Target, a CMD domain protein from Pseudomonadota: MQSAESSDLIDTLLDLKPDSKTWQARQFREKVKNGTQASYEALFSPELHLPLKDRWLVALYASSLMKASELTAHYTEQALLAGIEEKLVHIVSEDHVEDIVKCELNSVLQFTKKLILDPIEGNEEALLTLKESGLSTQDVVVLGQLIGFLAYQIRLVAGLKAMRKLEDAA

Starting binder, a 75-residue minibinder: DDDDDDDDEDDEELDKFIDKNGKDPGGISKEQLKEWFRRLLRLFKLIRKVFDDLDRKEIKKWFKRHMKFFLGAAN

Modelled complex:
Amino acid sequence: MQSAESSDLIDTLLDLKPDSKTWQARQFREKVKNGTQASYEALFSPELHLPLKDRWLVALYASSLMKASELTAHYTEQALLAGIEEKLVHIVSEDHVEDIVKCELNSVLQFTKKLILDPIEGNEEALLTLKESGLSTQDVVVLGQLIGFLAYQIRLVAGLKAMRKLEDAA
Amino acid sequence: DDDDDDDDEDDEELDKFIDKNGKDPGGISKEQLKEWFRRLLRLFKLIRKVFDDLDRKEIKKWFKRHMKFFLGAAN
């Protein structure tokens, strides 16, 4: 419980101990590990124009859609700490985003679902919807960066969990 | 306006860069990284098409930044 000096989110979420092979594999690739953490911190910076609450909800939605339980729990906690109502957190977690009345947030979350679940290139209509809902080019670039990072983070966590399970079973 | 069809060249450059320089981050294969970066490249090209005010240099800056943290930062 005293890993407070470690600021790495994934080590914390997966409870990776320094004497485990899984932790040591991450440490062997220290520049990648540090870059992943730095990208996480940059994408949730309060200084970005795309609202931080929207970004927490995007992260919650992406992780829940992919059934990434540790990340879903983390992003649920972050959304609640940011002051997002519990009702809205549940609406997003349960994939009821079509019920969201706020046009901008609805469009952002629909776009998130398309990119996380569907690799197709037919996202032009979703981008037009984002533009028409009022997002600037800067906001959409940040949103794309965030969704791309989340897709990576979700897969990385899944792979590290698999490594940890193999290590534990050996 | 003068470099309309660089997309296939960009894809090949990305794949070659990952093949030569990339180490997987542990838990993700090089093939998964290539697919992921190609999807992102396509997304940002669509953003450029729809929003008109994003130029090719901004797309390249974005890819440089993200490739750094996935590939262990070139330096």

The site was a mostly helical surface of the target, with nonpolar side chains such as Leu127, Val140, Val141 and Tyr152 lying near polar ones such as Arg29, Lys131 and Gln145. The starting binder met it mainly through its second helix, assisted by its third helix and flanking loops. All structures and binding outcomes described here were computed, not measured. Each design was compared with its parent sequence, the best one found up to that point.

## Design 1: position 75

The variant with tyrosine in place of Asn75 was predicted to bind as well as the parent sequence. This terminal asparagine had only grazed the target's Lys31, and the tyrosine found no lasting partner. The swap was not kept.

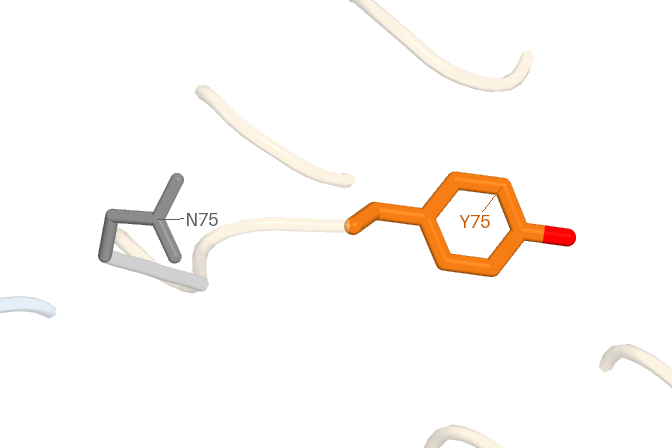
Tyrosine (orange) in place of Asn75 (gray), with the old binder overlaid on the new pose and no target residue (otherwise blue) close enough to draw. These views use one predicted model apiece and draw its polar contacts as dashes; the text goes by what most predictions agree on, which may be fewer bonds.

## Design 2: position 65

With glutamine in place of Arg65, predicted affinity held. Neither side chain made steady contact with the target from this third-helix position, which probably explained why losing the charge mattered little. Arginine stayed.

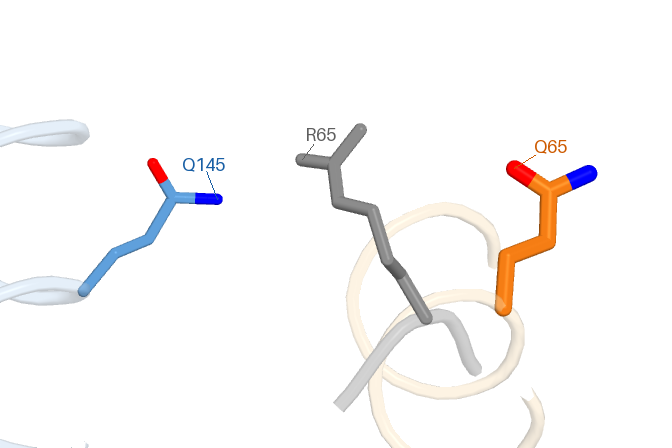
Glutamine in place of Arg65, with the target's Gln145.

## Design 3: position 51

Methionine in place of Phe51 was classed as neutral for predicted affinity. At the end of the second helix, the phenylalanine had rested against the target's Lys131, Ser136, Thr137 and Val140. Methionine reached all but Ser136, suggesting that a flexible nonpolar chain could stand in for the ring. The parent sequence was unchanged.

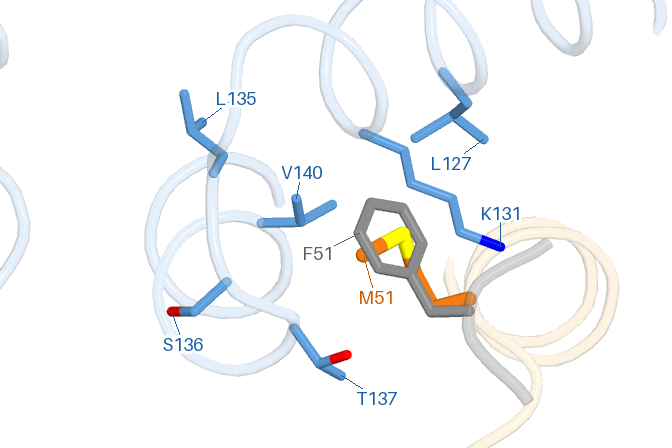
Methionine in place of Phe51, with target residues including Lys131, Thr137 and Val140.

## Design 4: positions 69 and 74

The binder bearing prolines in place of Phe69 and Ala74 outperformed the parent sequence in the predictions. In the third helix, Phe69 had only brushed the target's Gly35, Thr36 and Ser39, whereas Pro69 settled against Gly35. Glycine leaves its backbone exposed, which may suit a compact ring. Position 74, in the tail, made no steady contact before or after. The swaps could not be credited separately, and both were carried forward.

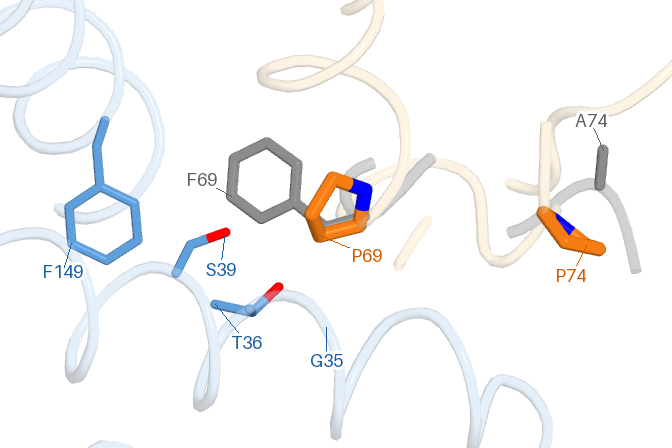
Prolines in place of Phe69 and Ala74, with the target's Gly35, Thr36, Ser39 and Phe149.

## Design 5: position 46

With isoleucine in place of Leu46, predicted binding fell. From the second helix, the leucine had lain against the target's Asn123, Glu124 and Leu127. Isoleucine kept none of these contacts, and the binder adopted a different pose. The two residues are equal in size, so the loss probably reflected shape, as isoleucine branches closer to the backbone. Leucine was retained.

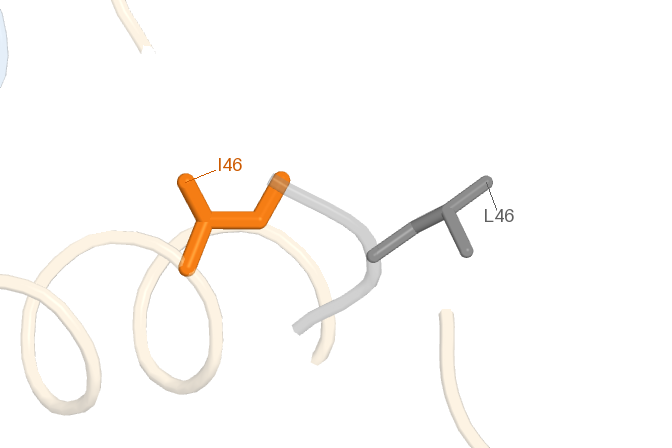
Isoleucine in place of Leu46, with the old binder overlaid on the new pose and no target residue close enough to draw.

## Design 6: positions 43 and 53

The next design had tyrosines in place of Leu43 and Asp53, and it was predicted to bind far more loosely than the parent sequence. Leu43, in the second helix, had touched the target's Leu115, while Asp53, in the following loop, had hydrogen-bonded to the target's Thr137. The variant could not be placed reliably, so its contacts were unknown. Crowding at position 43 or loss of the hydrogen bond could have been responsible, and neither swap was kept.

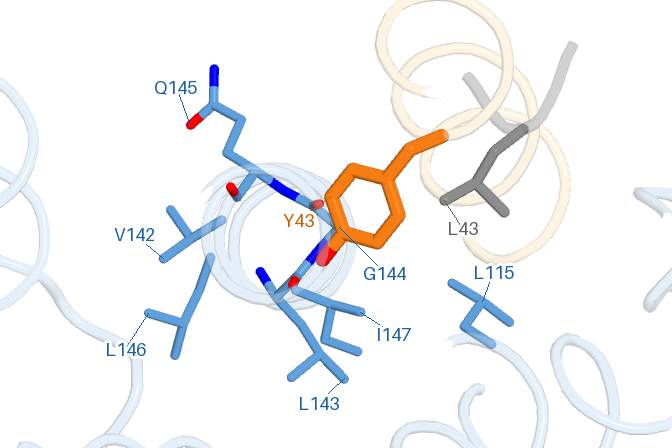
Tyrosine in place of Leu43, overlaid on the earlier pose, with target residues including Leu115, Gly144 and Ile147.

## Design 7: position 36

The variant with isoleucine in place of Trp36 was a stronger predicted binder than the parent sequence. The tryptophan, in the second helix, had covered the target's Gly148, Phe149 and Tyr152. Isoleucine kept Tyr152 and reached Ala151 instead of the other two. Further along, the binder's Leu43 gained the target's Phe111 and Leu127, although its Phe44 lost Gln145. The smaller side chain may have let the helix seat better. This design became the parent sequence.

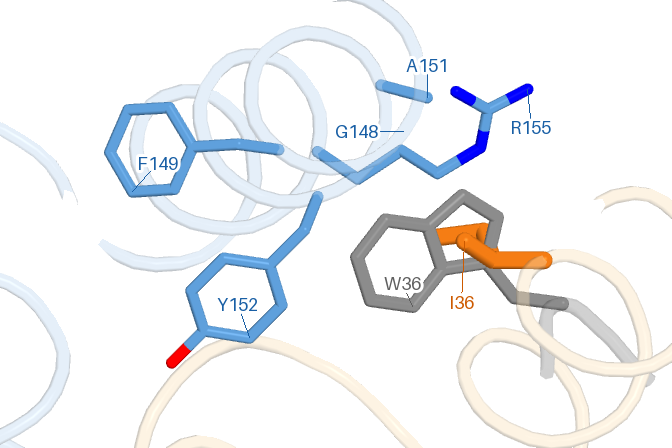
Isoleucine in place of Trp36, with target residues including Gly148, Ala151 and Tyr152.

## Design 8: positions 66 and 70

As a result of phenylalanine in place of His66 and leucine in place of Phe70, predicted affinity increased greatly. His66 had scarcely reached the target's Gln145, but Phe66 lay against Gln145, Gly148 and Phe149. A helical turn away, Leu70 preserved contact with the target's Phe149 and Tyr152 and exchanged Ser39 for Thr36. The binder's Phe44 also regained Gln145, while its Leu40 and Trp62 lost contacts. Better nonpolar coverage around the target's Phe149 was a plausible cause, though neither swap was tested alone. Both were carried forward.

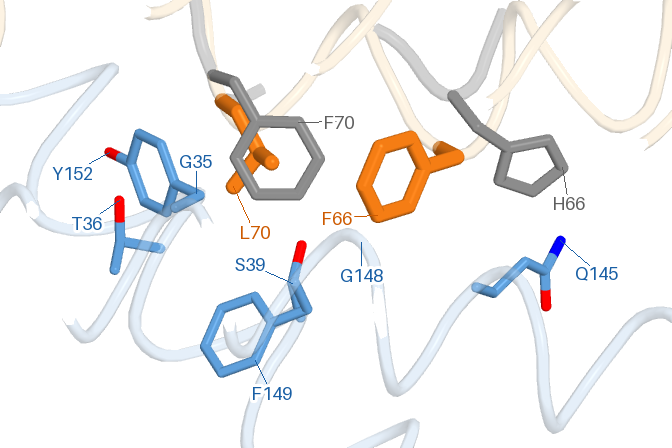
Phenylalanine in place of His66 and leucine in place of Phe70, with target residues including Gln145, Phe149 and Tyr152.

## Design 9: positions 40 and 72

Lysine in place of Leu40, together with alanine in place of Gly72, was classed as reducing predicted affinity. Leu40, in the second helix, had sat against the target's Gly144. The lysine instead touched Gly148 and hydrogen-bonded to Gln145. In the tail, Ala72 leaned on the target's Lys31, which the glycine had only skimmed, and the binder's Ile36 lost the target's Ala151. The new hydrogen bonds may not have repaid the cost of burying a charge, but the alanine could also have contributed. Both swaps were dropped.

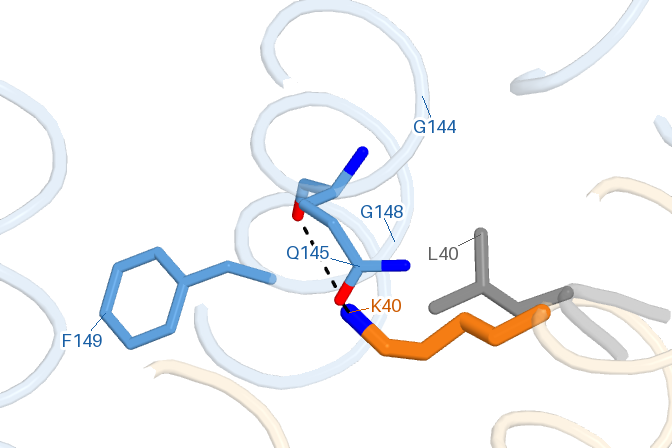
Lysine in place of Leu40, with the target's Gly144, Gln145, Gly148 and Phe149.

## Design 10: position 26

The binder bearing proline in place of Gly26 was predicted to outperform the parent sequence. In the loop before the second helix, the glycine had made only glancing contact with the target's Leu156, Leu160 and Met163. Proline nestled against the target's Ala25, Arg26, Arg29 and Met163. Its ring added nonpolar surface and probably also stiffened the loop. The swap was kept.

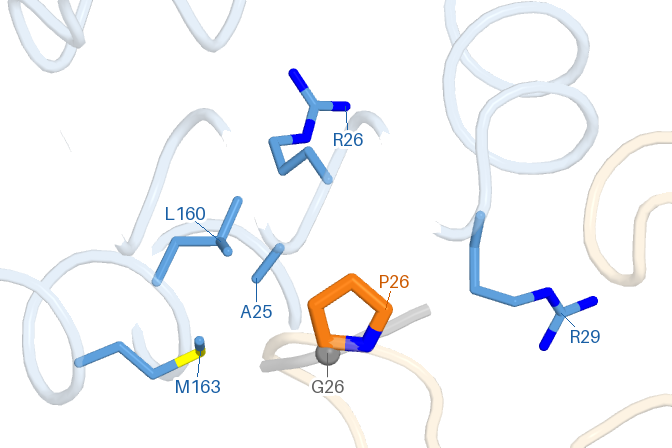
Proline in place of Gly26, with target residues including Ala25, Arg26, Arg29 and Met163.

## Design 11: position 39

With aspartate in place of Arg39, predicted binding dropped. Both side chains touched the target's Pro119 from the second helix. Arg39 had been near the target's Arg155 in the starting design, yet reversing its charge did not help. The binder's Arg42 gained a hydrogen bond to the backbone of the target's Gly122, but Leu46 lost the target's Glu124 and Leu127, and Asp53 lost its packing against Thr137. These distant losses suggested a less favorable seating of the helix, and arginine stayed.

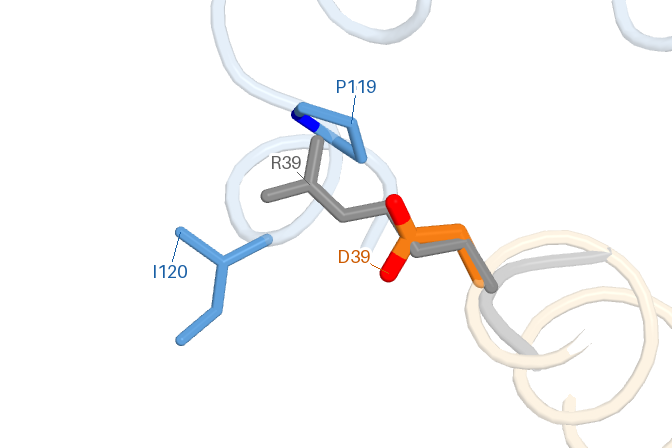
Aspartate in place of Arg39, with the target's Pro119 and Ile120.

## Design 12: positions 46, 51 and 66

This design combined histidine in place of Leu46, tryptophan in place of Phe51 and tyrosine in place of Phe66, and was a far looser predicted binder than the parent sequence. The pose shifted, and neither His46 nor Tyr66 held a steady contact. Trp51 kept the target's Lys131 and reached Leu127 but gave up Ser136, Thr137 and Val140. The binder's Leu43, Phe44 and Ile47 also lost contacts. Added polarity or bulk at three close-fitting positions was a likely cause, with no single swap isolated. None was kept.

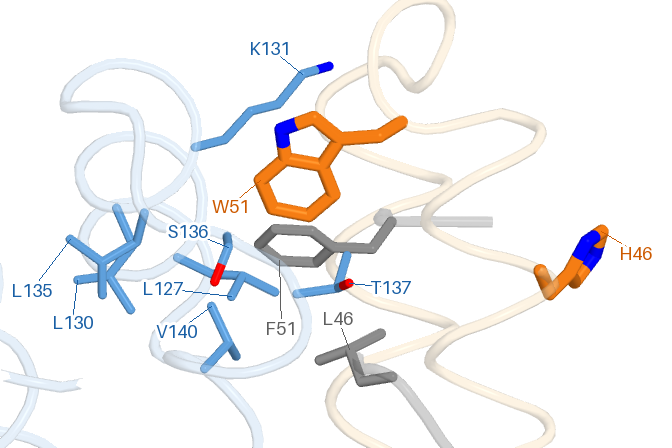
Tryptophan in place of Phe51 and histidine in place of Leu46, with target residues including Leu127, Lys131 and Val140.

## Design 13: positions 25, 62 and 64

The variant with isoleucine in place of Pro25, glutamine in place of Trp62 and phenylalanine in place of Lys64 was predicted to bind more strongly than the parent sequence. The loop proline had hardly met the target's Arg29, whereas Ile25 found a nonpolar partner in the target's Val32. In the third helix, Gln62 only grazed the target's Val141, which the tryptophan had pressed against, and position 64 remained without steady contact. The binder's Leu70 gained a backbone hydrogen bond with the target's Tyr152, while Pro26 and Phe66 lost some contact. Individual contributions were unresolved, and all three swaps were carried forward.

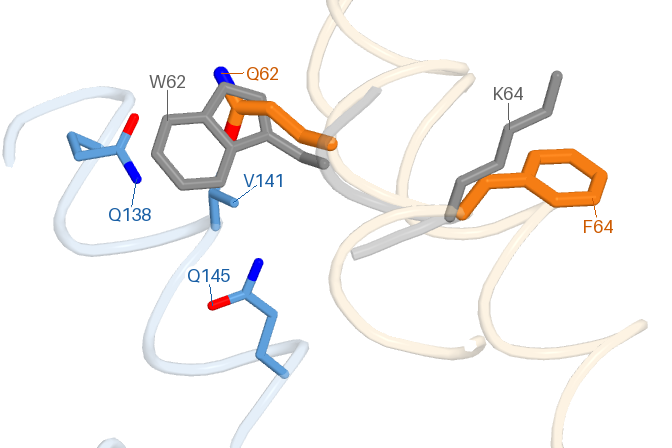
Glutamine in place of Trp62 and phenylalanine in place of Lys64, with the target's Gln138, Val141 and Gln145.

## Design 14: positions 21 and 69

With histidine in place of Asn21 and lysine in place of Pro69, predicted affinity held. Position 21, in the first helix, kept its backbone hydrogen bond with the target's Arg29. Lys69 lay against the target's Ala38 and Ser39 rather than Gly35. The binder's Leu70 traded its hydrogen bond with the target's Tyr152 for one with Thr36, and its Leu71 lost one with Arg29. Gains and losses may have balanced, and the parent sequence stood.

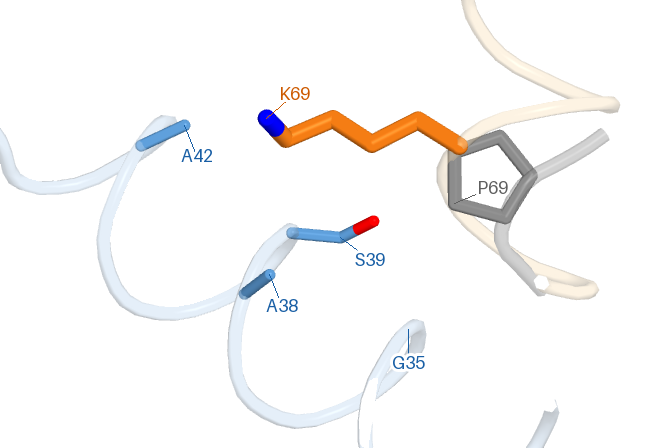
Lysine in place of Pro69, with the target's Gly35, Ala38, Ser39 and Ala42.

## Design 15: position 51

Leucine in place of Phe51 was classed as neutral for predicted affinity. Like methionine, it retained the target's Lys131, Thr137 and Val140 but not Ser136, again suggesting that a ring was not required. The binder's Lys49 lost a salt bridge with the target's Glu124, and its Val50 a hydrogen bond with Lys131, at no apparent net cost. Phenylalanine stayed.

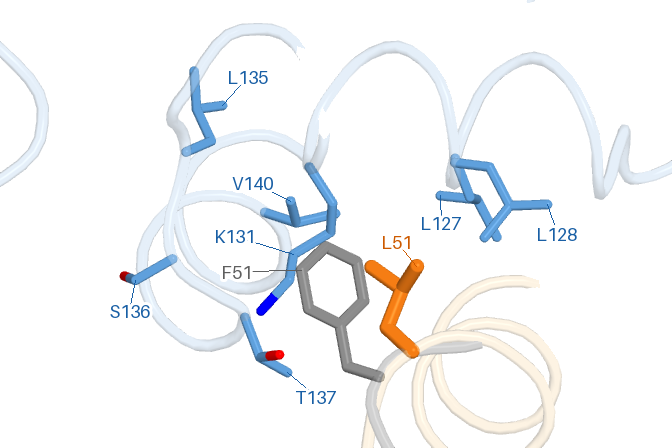
Leucine in place of Phe51, with target residues including Lys131, Thr137 and Val140.

## Design 16: position 50

The binder bearing tyrosine in place of Val50 performed like the parent sequence in the predictions. Late in the second helix, the valine had touched the target's Glu124, Leu127 and Leu128. Tyrosine lost Leu127 but kept the others, along with the backbone hydrogen bond with the target's Lys131. The position seemed to have room for a larger side chain without benefiting from it, and the swap was not adopted.

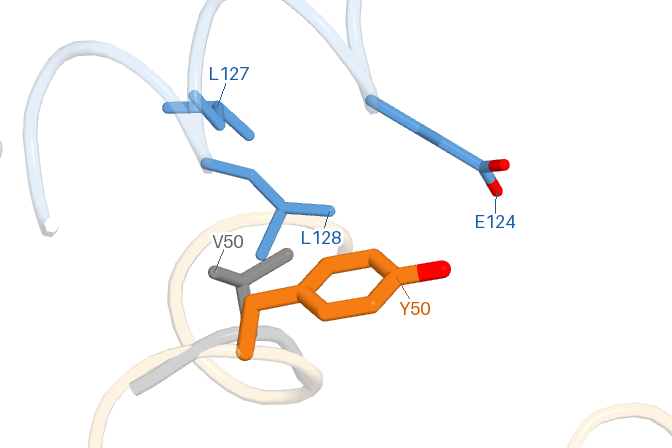
Tyrosine in place of Val50, with the target's Glu124, Leu127 and Leu128.

## The final design and what the predictions favored

Design 13 was the best overall. It carried the swaps from designs 4, 7, 8, 10 and 13, had a confidently modelled interface, and was predicted to bind far better than the starting binder.

Final sequence: DDDDDDDDEDDEELDKFIDKNGKDIPGISKEQLKEIFRRLLRLFKLIRKVFDDLDRKEIKKQFFRFMKPLLGAPN

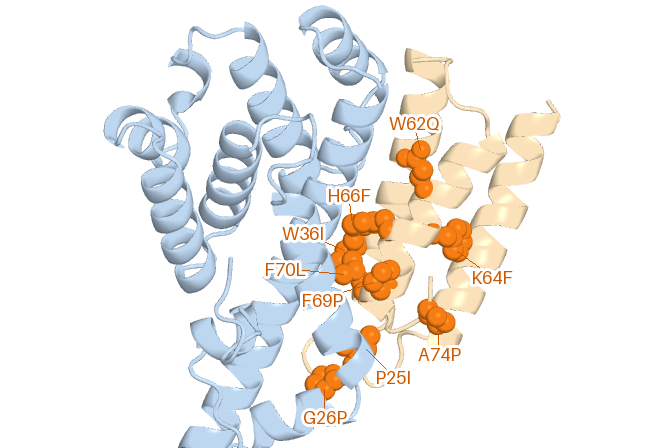
The final complex, with the target in pale blue, the binder in pale orange and the side chains changed from the start as orange spheres.

The predictions favored a nonpolar face on the binder's second helix, with Leu40, Leu43, Phe44, Leu46 and Ile47 covering the target's Phe111, Leu127, Val140, Val141 and Gly144. Shape mattered there: leucine was preferred to isoleucine at position 46, and isoleucine to tryptophan at position 36, beside the target's Tyr152. Position 51 accepted phenylalanine, methionine or leucine, and position 50 valine or tyrosine.

On the third helix, the favored pair was Phe66 and Leu70, both against the target's Phe149. In the loop before the second helix, proline at position 26 helped, while Ile25 and Ile28 supplied further nonpolar contact. Polar support included the binder's Asp53 bonding to the target's Thr137 and backbone hydrogen bonds with the target's Arg29.

The predictions argued against aspartate at position 39. They also disfavored designs containing lysine at 40, tyrosine at 43, 53 or 66, histidine at 46 or tryptophan at 51, although these were tested only in combinations. Single swaps at positions 65 and 75, which made no steady contact with the target, offered no predicted gain.